Antibody recognition of a Deinococcus 4a-hydroxytetrahydrobiopterin dehydratase

A surface of loops and helices that mixes charged side chains, exposed backbone and scattered nonpolar groups is a difficult one to bind, because every polar group that loses its water needs some compensation. Such a site on the 4a-hydroxytetrahydrobiopterin dehydratase of Deinococcus was the target for an antibody Fv. Every structure and outcome described here was computed, and none rests on a binding measurement.

Target: MSYDPRMAYDPSRLLSDGDVQARKAPGWWGDDGRLWREYTFDTYKSGVEFAVKVAAQAEAQNHHPDILIGYRKVKVSYFTHDAGGITDLDIAGSAAVNALYGE

Starting Fv: VH: EVQLVQSGAEVKKPGESLNISCKASGYTFTKHLLAWVRQLPGKGLEWMGIINPKNSKTRYSPSFQGQVTISADKSISTAYLQWRSLKASDSAVYYCARGPTDEDDKGLWGRGTLVTVSS VL: QSVLTQPPSVSGAPGQRVTISCAGSSSNSLGGYVVYWYQQLPGTAPKLLIYGNDKRPSGVPDRFSGSKSGTSASLAITGLQAEDEADYYCQSYDESRGGHGVFGTGTKVTVL

Predicted complex (target, then binder):
Amino acid sequence: MSYDPRMAYDPSRLLSDGDVQARKAPGWWGDDGRLWREYTFDTYKSGVEFAVKVAAQAEAQNHHPDILIGYRKVKVSYFTHDAGGITDLDIAGSAAVNALYGE
Amino acid sequence: EVQLVQSGAEVKKPGESLNISCKASGYTFTKHLLAWVRQLPGKGLEWMGIINPKNSKTRYSPSFQGQVTISADKSISTAYLQWRSLKASDSAVYYCARGPTDEDDKGLWGRGTLVTVSS
Amino acid sequence: QSVLTQPPSVSGAPGQRVTISCAGSSSNSLGGYVVYWYQQLPGTAPKLLIYGNDKRPSGVPDRFSGSKSGTSASLAITGLQAEDEADYYCQSYDESRGGHGVFGTGTKVTVL
């Protein structure tokens, strides 16, 4: 069984705050209408390399988070702009980014 | 009691403007997206566009982008479909619809608004 | 405008099983998007039969079932009844303009 659930995106269905809390990947926060997590790294360079992997995955999935590269930290934030809120695609993104980080 | 109530049938001439409405009741209007669907006489369903009533963000089918305006007034739980200048080819039934929700697995459809545009 | 292809009609005797296919065009693969199914009785508004590819709303009989495999979807009606005579539409999304909705061409089900 593939771990990555098939991307069954429904752009006509917004998730409630309760659904986001129940379904977000570990370590992620679902506040202020966005789904986000900040990852930490031993070096600045490894953070940048991680951000590049997140960007490559986003291009392959045609669903793009905001990526903020700080000193040895990378914050990834999902929001479905076309729907104006959080959808299943953002939830799937949170799990996929965790997998890139090794979780 | 959960329903979408659409405005009544319209008979118009080419070039006239039109604003038809869809009033939601029995659910929280701003928590769910609302779509408009056209059905030409004797034809199938066409997806026109969708709106998030909380922030008024819209998304249109390419065929309808620039042809109609979808809007909402959240203070009265009402969505609108608007034309600036009607064409005879706009004659159709127009539906508003809301998909299933986490609290309610039923979709909602209005009964439709018949729009007739003729000389 | 992109469209999902359905057979124009299918028919069956009472009690039989019929299936309706729904296939994407070159600009709509169904691969990334959920599929909805609707029933439209003559002269009435459509009614939701299936959401989320295979989920039935409360009140829809379990003789209706949906499935999705790769780039196509299917609606099955088992135990066909006279009241199932209607038009049926699949609906999904096309990525070409940020995931706008698209309906299938529609299928008339006739009960013999």

Numbering is sequential along each chain. Antibody residues are marked VH or VL, and unmarked residues belong to the target. Each design was compared with the parent sequence, meaning the best one up to that point.

In the starting model, the target loop from Ala8 to Leu14 lay against both chains. VL Val34 paired its backbone with that of Tyr9, VL Tyr36 hydrogen-bonded to Asp10, and VH Leu33 rested against Ser12 and Leu14. CDR-H2 engaged a second segment, Asp82 to Gly84.

1. The predicted effect of VL Tyr51→Ile with VL Tyr93→Pro was to reduce binding. VL Tyr51, in the framework, had only grazed Arg13, whereas VL Tyr93 in CDR-L3 had covered Pro11 and Ser12 and hydrogen-bonded to the serine. Proline offers neither an aromatic face nor a hydroxyl, making it the likelier cause, but the variant could not be placed reliably on the target. The starting sequence was retained.

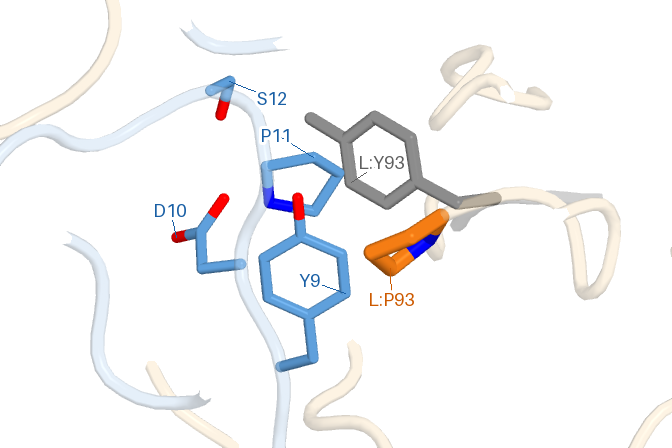
VL Tyr93→Pro is overlaid on the earlier pose near Pro11 and Ser12, with the old side chain gray, the new one orange and target residues blue. These views use one predicted model apiece and draw its polar contacts as dashes; the text goes by what most predictions agree on, which may be fewer bonds.

2. VH Asn52→His with VH Asp102→Tyr was likely a wash for predicted binding. In CDR-H3, the aspartate had formed a salt bridge with Arg13 while lying near the like charge of Asp19. The tyrosine lay against Arg13, Leu15, Asp19 and Arg23 and hydrogen-bonded to Asp88. In CDR-H2, the histidine touched Leu14 but gave up the asparagine's hydrogen bonds to the backbone of Ala83 and Gly84. A gain and a loss may have cancelled, and neither mutation was kept.

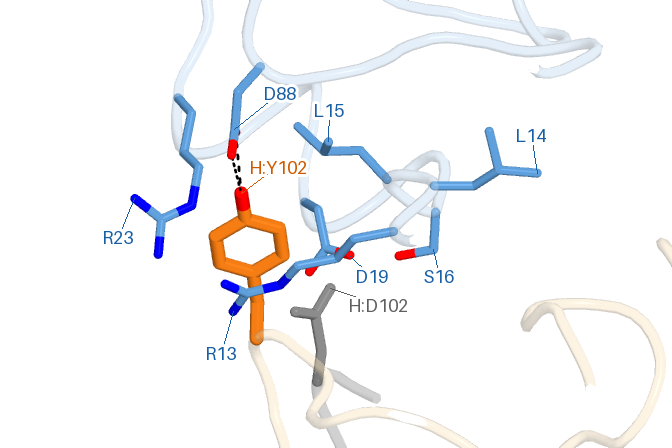
VH Asp102→Tyr is shown among Arg13, Leu15, Asp19, Arg23 and Asp88.

3. With VL Gly32→Leu and VL Gly99→His, predicted binding improved. The CDR-L1 leucine exchanged a backbone hydrogen bond with Tyr9 for packing against Tyr3 and Tyr9. In CDR-L3, where glycine had scarcely reached Pro11, histidine contacted Pro11, Asn62 and Leu89 and bonded to the Asn62 backbone. The VL Glu95 backbone also gained a bond to Asn62, while VL Tyr33 lost contact with Tyr9. Both new side chains plausibly filled unused space, and the pair entered the parent sequence.

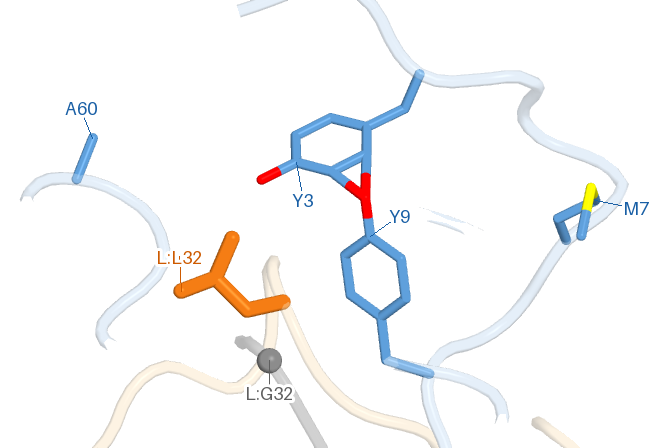
VL Gly32→Leu is shown with Tyr3, Met7, Tyr9 and Ala60.

4. With VL Val34→Pro and VL Gly98→Asn, the Fv was expected to bind much less avidly. The valine had lain along Ala8, Tyr9 and Asp10, while the glycine had only brushed Asp82. Proline lacks an amide hydrogen and restricts the backbone, so it may have disrupted the pairing with Tyr9. No dependable pose was available to confirm this, and the design was dropped.

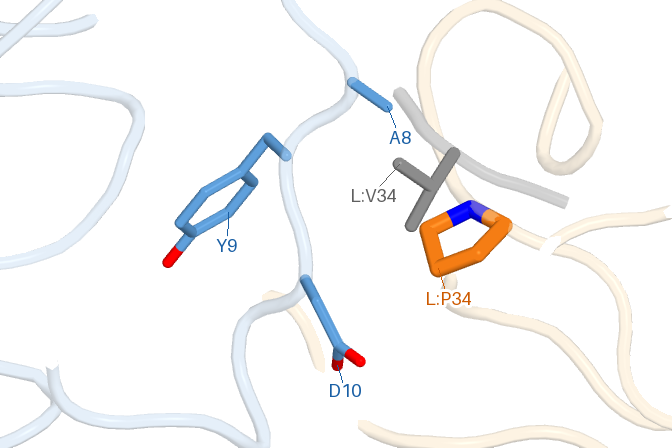
VL Val34→Pro is shown beside Ala8, Tyr9 and Asp10.

5. The computed effect of VH Lys57→Ile with VH Pro100→Ile was to improve binding. VH Ile57 in CDR-H2 touched Gly84 as the lysine had, while VH Ile100 in CDR-H3 packed against Arg13, which proline had hardly reached. Nearby, VH Asp102 traded its Arg13 salt bridge for contact with Leu15 and hydrogen bonds to Ser16. The contact changes suggested that CDR-H3 had settled more favorably, though neither mutation was tested alone. Both were carried forward.

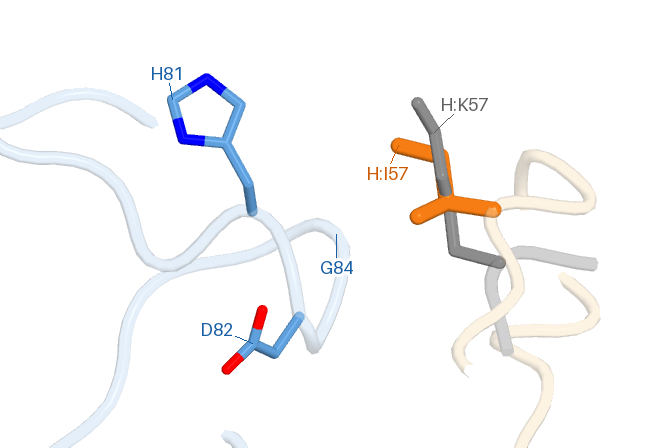
VH Lys57→Ile is shown with His81, Asp82 and Gly84.

6. VH Lys31→Leu was predicted to be a setback. Either side chain at this CDR-H1 position only skimmed Leu14, and VH Glu103 gained a hydrogen bond to Ser16, so the contacts did not explain the decline. Removing a positive charge may have been costly against a site rich in aspartates. The lysine stayed.

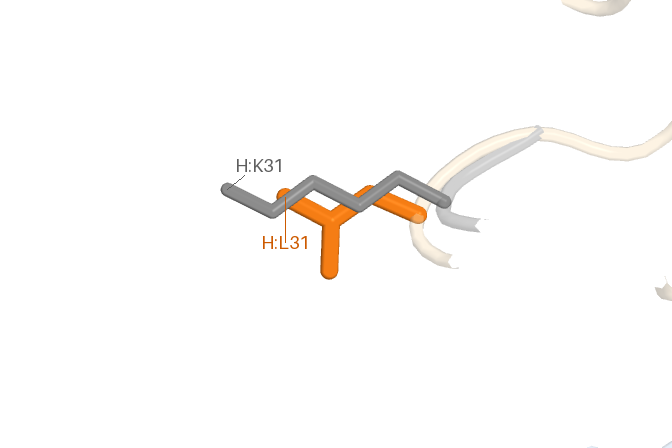
VH Lys31→Leu is shown with no target residue close enough to draw.

7. With the reversion VL Leu32→Gly, modelled binding weakened. Glycine recovered its backbone hydrogen bond with Tyr9 but surrendered the leucine's packing, which by now involved Tyr9 and Gln61. VL Tyr33 and VL His99 also lost hydrogen bonds to Asn62, although VH Glu103 gained one to Ser16. This single mutation isolated a contribution from the leucine, which may have both covered the target and steadied its neighbors. It remained in the parent sequence.

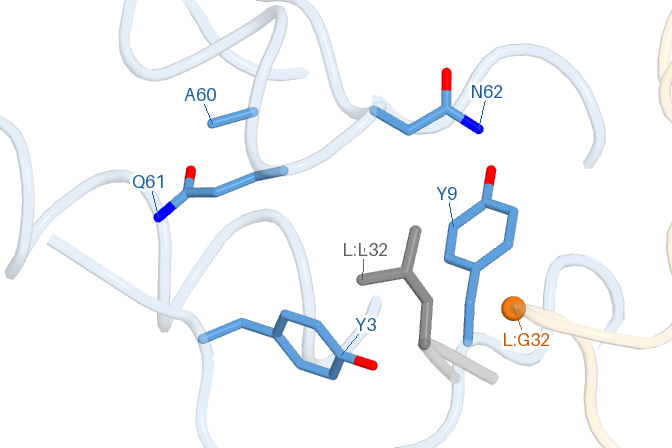
VL Leu32→Gly is shown near Tyr3, Tyr9, Gln61 and Asn62.

8. With VH Ile100→Met and VL Gly98→Asn, the prediction was for less avid binding. Methionine still lay against Arg13, asparagine remained as marginal to Asp82 as glycine had been, and VH Glu103 again bonded to Ser16. The contacts offered no clear cause. Methionine's flexibility or the loss of glycine's backbone freedom could have carried a cost, and both mutations were discarded.

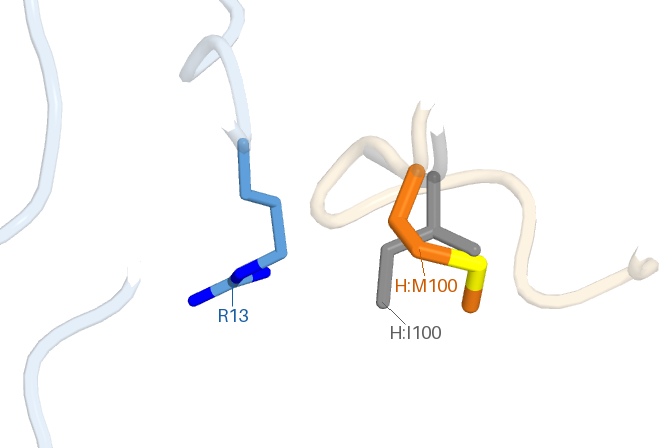
VH Ile100→Met is shown next to Arg13.

9. The predicted effect of VH Leu33→Tyr with VH Asp102→Glu was to reduce binding sharply. The CDR-H1 leucine had fitted against Ser12, Leu14 and Ala83. Tyrosine reached Arg13 and bonded to the Ala83 backbone, but the pose shifted, VH Asn52 lost its own bond to that backbone, and VL Tyr33 lost its bond to Asn62. The glutamate formed a salt bridge with Arg23 but abandoned the aspartate's contacts from Leu14 to Ser16 and remained near Asp19. Either longer side chain might have displaced the Fv, and the parent sequence stood.

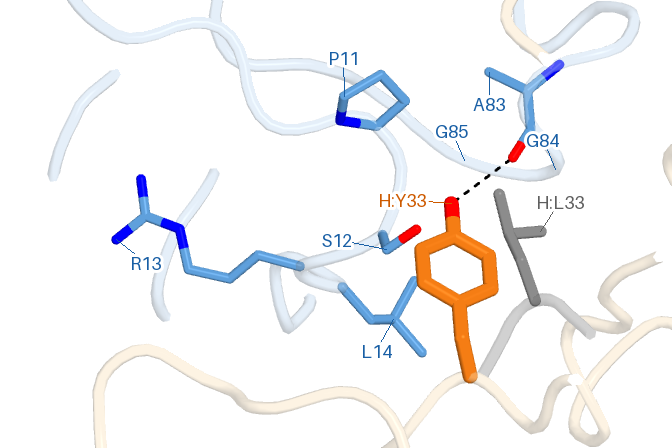
VH Leu33→Tyr is shown with Ser12, Arg13, Leu14 and Ala83.

10. VH Asp102→Tyr with VL Tyr93→Phe was computed to be an improvement. The new tyrosine gave up hydrogen bonds to Leu14 and Ser16, but removed a negative charge beside Asp19, spread across Arg13, Leu15, Asp19, Arg23 and Asp88, and bonded to Asp88. The VH Thr101 backbone gained a bond to Arg13, and VH Glu103 bonded to Ser16 while approaching Asp19. VL Phe93 preserved the packing against Pro11 and Ser12 without the hydroxyl bond. Both mutations were adopted. The contrast with design 2 suggested that VH His52 had masked a benefit of the tyrosine, although the parent sequence and partner mutation both differed.

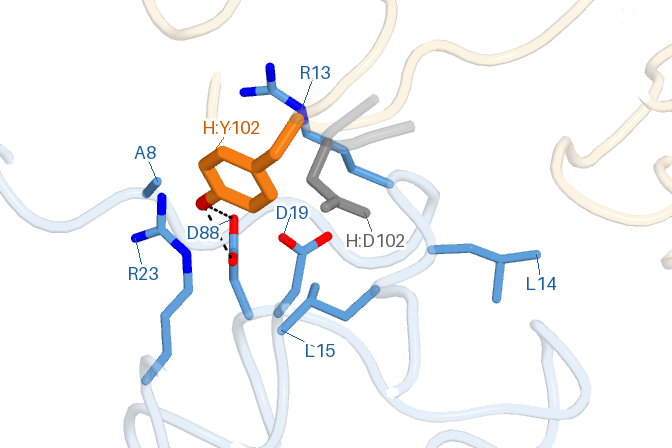
VH Asp102→Tyr is shown with Arg13, Leu15, Asp19, Arg23 and Asp88.

11. With VH Leu33→Trp and VH Asn55→Gln, predicted binding weakened. Tryptophan kept the leucine's partners and added Arg13, and glutamine retained the bond to the Gly84 backbone while adding packing there. The rest of CDR-H2 rearranged, however. VH Ile50 and VH Arg59 gained contacts with Ser12 and Pro11, respectively, while VH Asn52 and VH Ile57 lost their hold on Gly84 and VH Arg59 ceased packing against Asp82. As in design 9, a large ring at VH position 33 may have disturbed recognition of that segment. Neither mutation was kept.

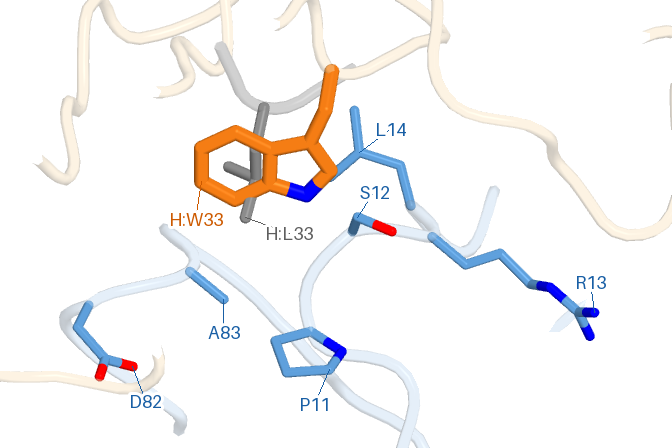
VH Leu33→Trp is shown near Ser12, Arg13, Leu14, Asp82 and Ala83.

12. With VL Tyr33→Phe and VL Val34→Leu, the Fv was expected to bind less avidly. Leucine reproduced the valine's contacts. Phenylalanine still met Tyr9 and Pro11 but lost Leu89 and the hydrogen bond to Asn62, and VL His99 lost its bond to the Asn62 backbone. The missing hydroxyl was the more evident explanation, although a cost from the larger leucine could not be excluded. The design was set aside.

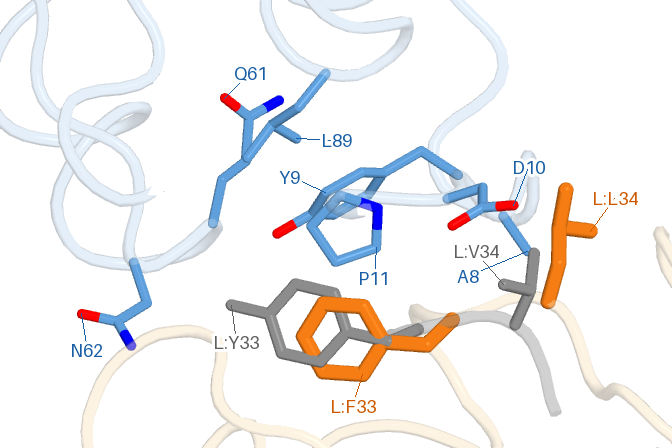
VL Tyr33→Phe and VL Val34→Leu are shown with Ala8 through Pro11, Asn62 and Leu89.

13. The modelled effect of VH Tyr102→Arg with VL Tyr33→Lys was to reduce binding greatly. One ring had spanned the patch around Arg13, Arg23 and Asp88, and the other had linked Tyr9 and Pro11 to Asn62 and Leu89. Flexible cations probably replaced those broad surfaces poorly, and the target's arginines may have repelled the new one. Without a trustworthy pose this remained conjecture, and both tyrosines stayed.

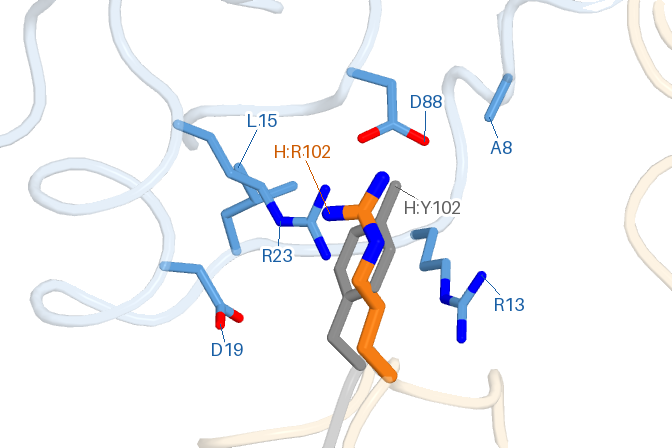
VH Tyr102→Arg is overlaid on the earlier pose among Arg13, Asp19, Arg23 and Asp88.

14. VL Val34→Asp was likely an improvement in predicted binding. Aspartate retained the packing along Ala8, Tyr9 and Asp10 and the backbone pairing with Tyr9, and its side chain added a hydrogen bond to the Tyr9 backbone. VH Tyr102 gained a bond to Arg13 as VH Thr101 lost one, VL His99 reached His63, and VL Tyr33 lost contact with Tyr9. The gains apparently outweighed both these losses and the nearby like charges of Asp10 and Asp88. The mutation joined the parent sequence.

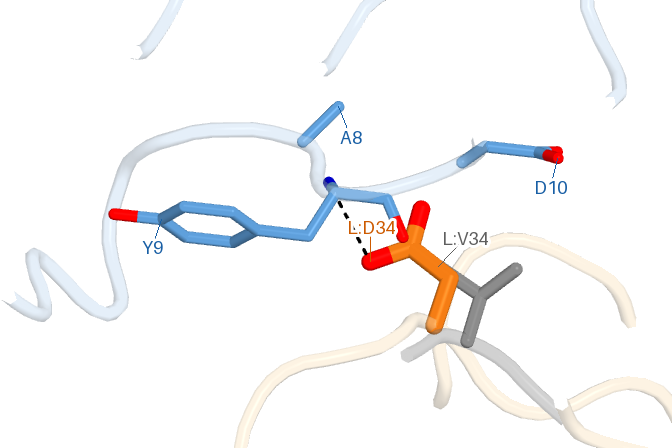
VL Val34→Asp is shown beside Ala8, Tyr9 and Asp10.

15. With VH Leu33→Pro and VH Tyr102→Glu, computed binding weakened severely. Proline replaced the side chain that had bridged Ser12, Leu14 and Ala83, and may have distorted CDR-H1. Glutamate removed the tyrosine's ring and would have returned a negative charge to the vicinity of Asp19 and Asp88. The complex was too uncertain to distinguish these possibilities, and the design was rejected.

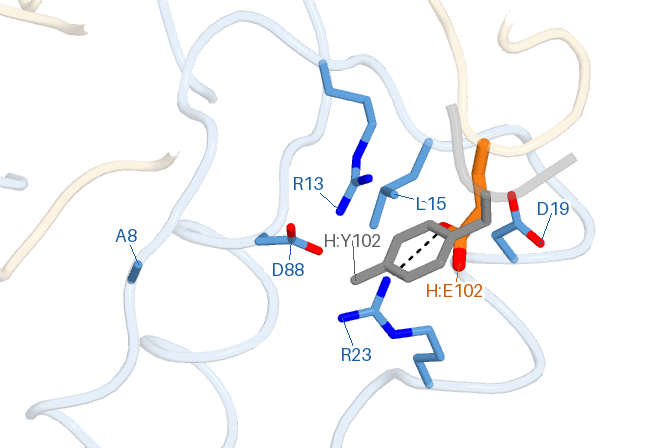
VH Tyr102→Glu is shown with Arg13, Leu15, Asp19, Arg23 and Asp88.

16. With VL Asp34→His and VL His99→Asn, the Fv was predicted to bind far less avidly. VL His34 preserved the packing and backbone pairing, but its side chain bonded to the backbone of Ala8 instead of Tyr9. VL His99 had contacted Pro11, His63 and Leu89 and hydrogen-bonded to Asn62 and Asp82, whereas the smaller asparagine hardly reached Asn62 or Asp82. Despite new backbone bonds elsewhere, VL Leu32 lost Gln61, VL Tyr33 lost Leu89, and VH Tyr102 lost its bond to Arg13. The losses pointed mainly to VL position 99, without isolating it. Neither mutation was retained.

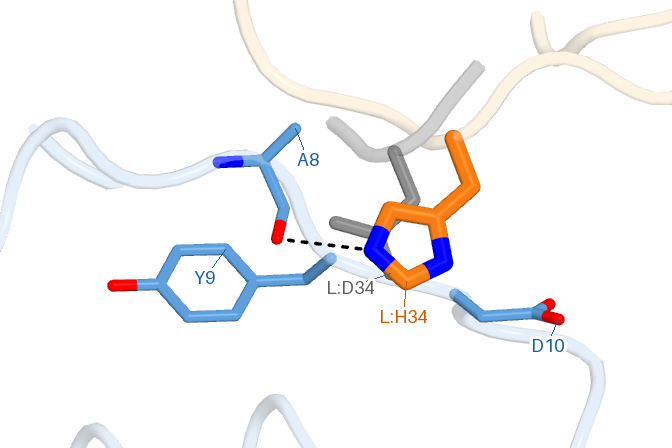
VL Asp34→His is shown beside Ala8, Tyr9 and Asp10.

Design 14 was the best overall, with a confidently modelled interface and predicted binding far better than at the start. It carried Lys57→Ile, Pro100→Ile and Asp102→Tyr in VH, and Gly32→Leu, Val34→Asp, Tyr93→Phe and Gly99→His in VL.

Final Fv: VH: EVQLVQSGAEVKKPGESLNISCKASGYTFTKHLLAWVRQLPGKGLEWMGIINPKNSITRYSPSFQGQVTISADKSISTAYLQWRSLKASDSAVYYCARGITYEDDKGLWGRGTLVTVSS VL: QSVLTQPPSVSGAPGQRVTISCAGSSSNSLGLYDVYWYQQLPGTAPKLLIYGNDKRPSGVPDRFSGSKSGTSASLAITGLQAEDEADYYCQSFDESRGHHGVFGTGTKVTVL

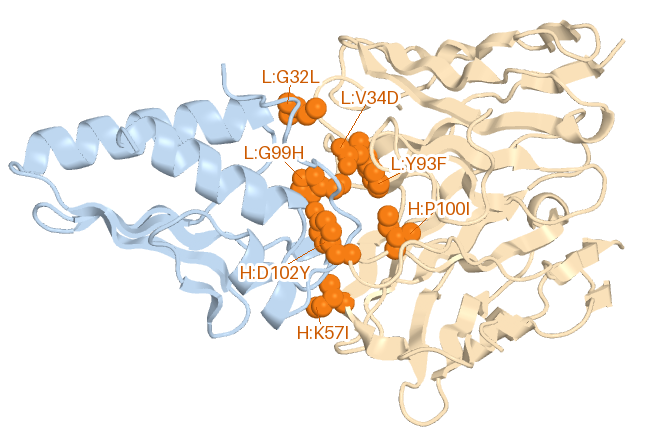
The final complex is shown with the target pale blue, the Fv pale orange and side chains that differ from the start as orange spheres.

The predictions favored a binder that gripped the Ala8 to Leu14 loop while reaching the surfaces on either side. In VL, single mutations supported leucine at 32 for packing and aspartate at 34 for bonding to the Tyr9 backbone. Paired mutations suggested tyrosine at VL 33, an aromatic ring at VL 93 over Pro11 and Ser12, and histidine at VL 99 between Pro11, Asn62 and Asp82. VL Tyr36, never varied, bonded to Asp10 and Ser12.

In VH, the favored combination had tyrosine at 102 across the mixed charges around Arg13 and Asp88, isoleucines at 57 and 100, a moderately sized leucine at 33, and asparagines at 52 and 55 facing the backbone of Ala83 and Gly84. Lysine was preferred to leucine at VH 31. With the caution that they were tried in pairs, the changes to avoid were proline at VH 33, VL 34 or VL 93, bulky rings at VH 33, charged replacements for VH Tyr102 or VL Tyr33, and a smaller side chain at VL 99.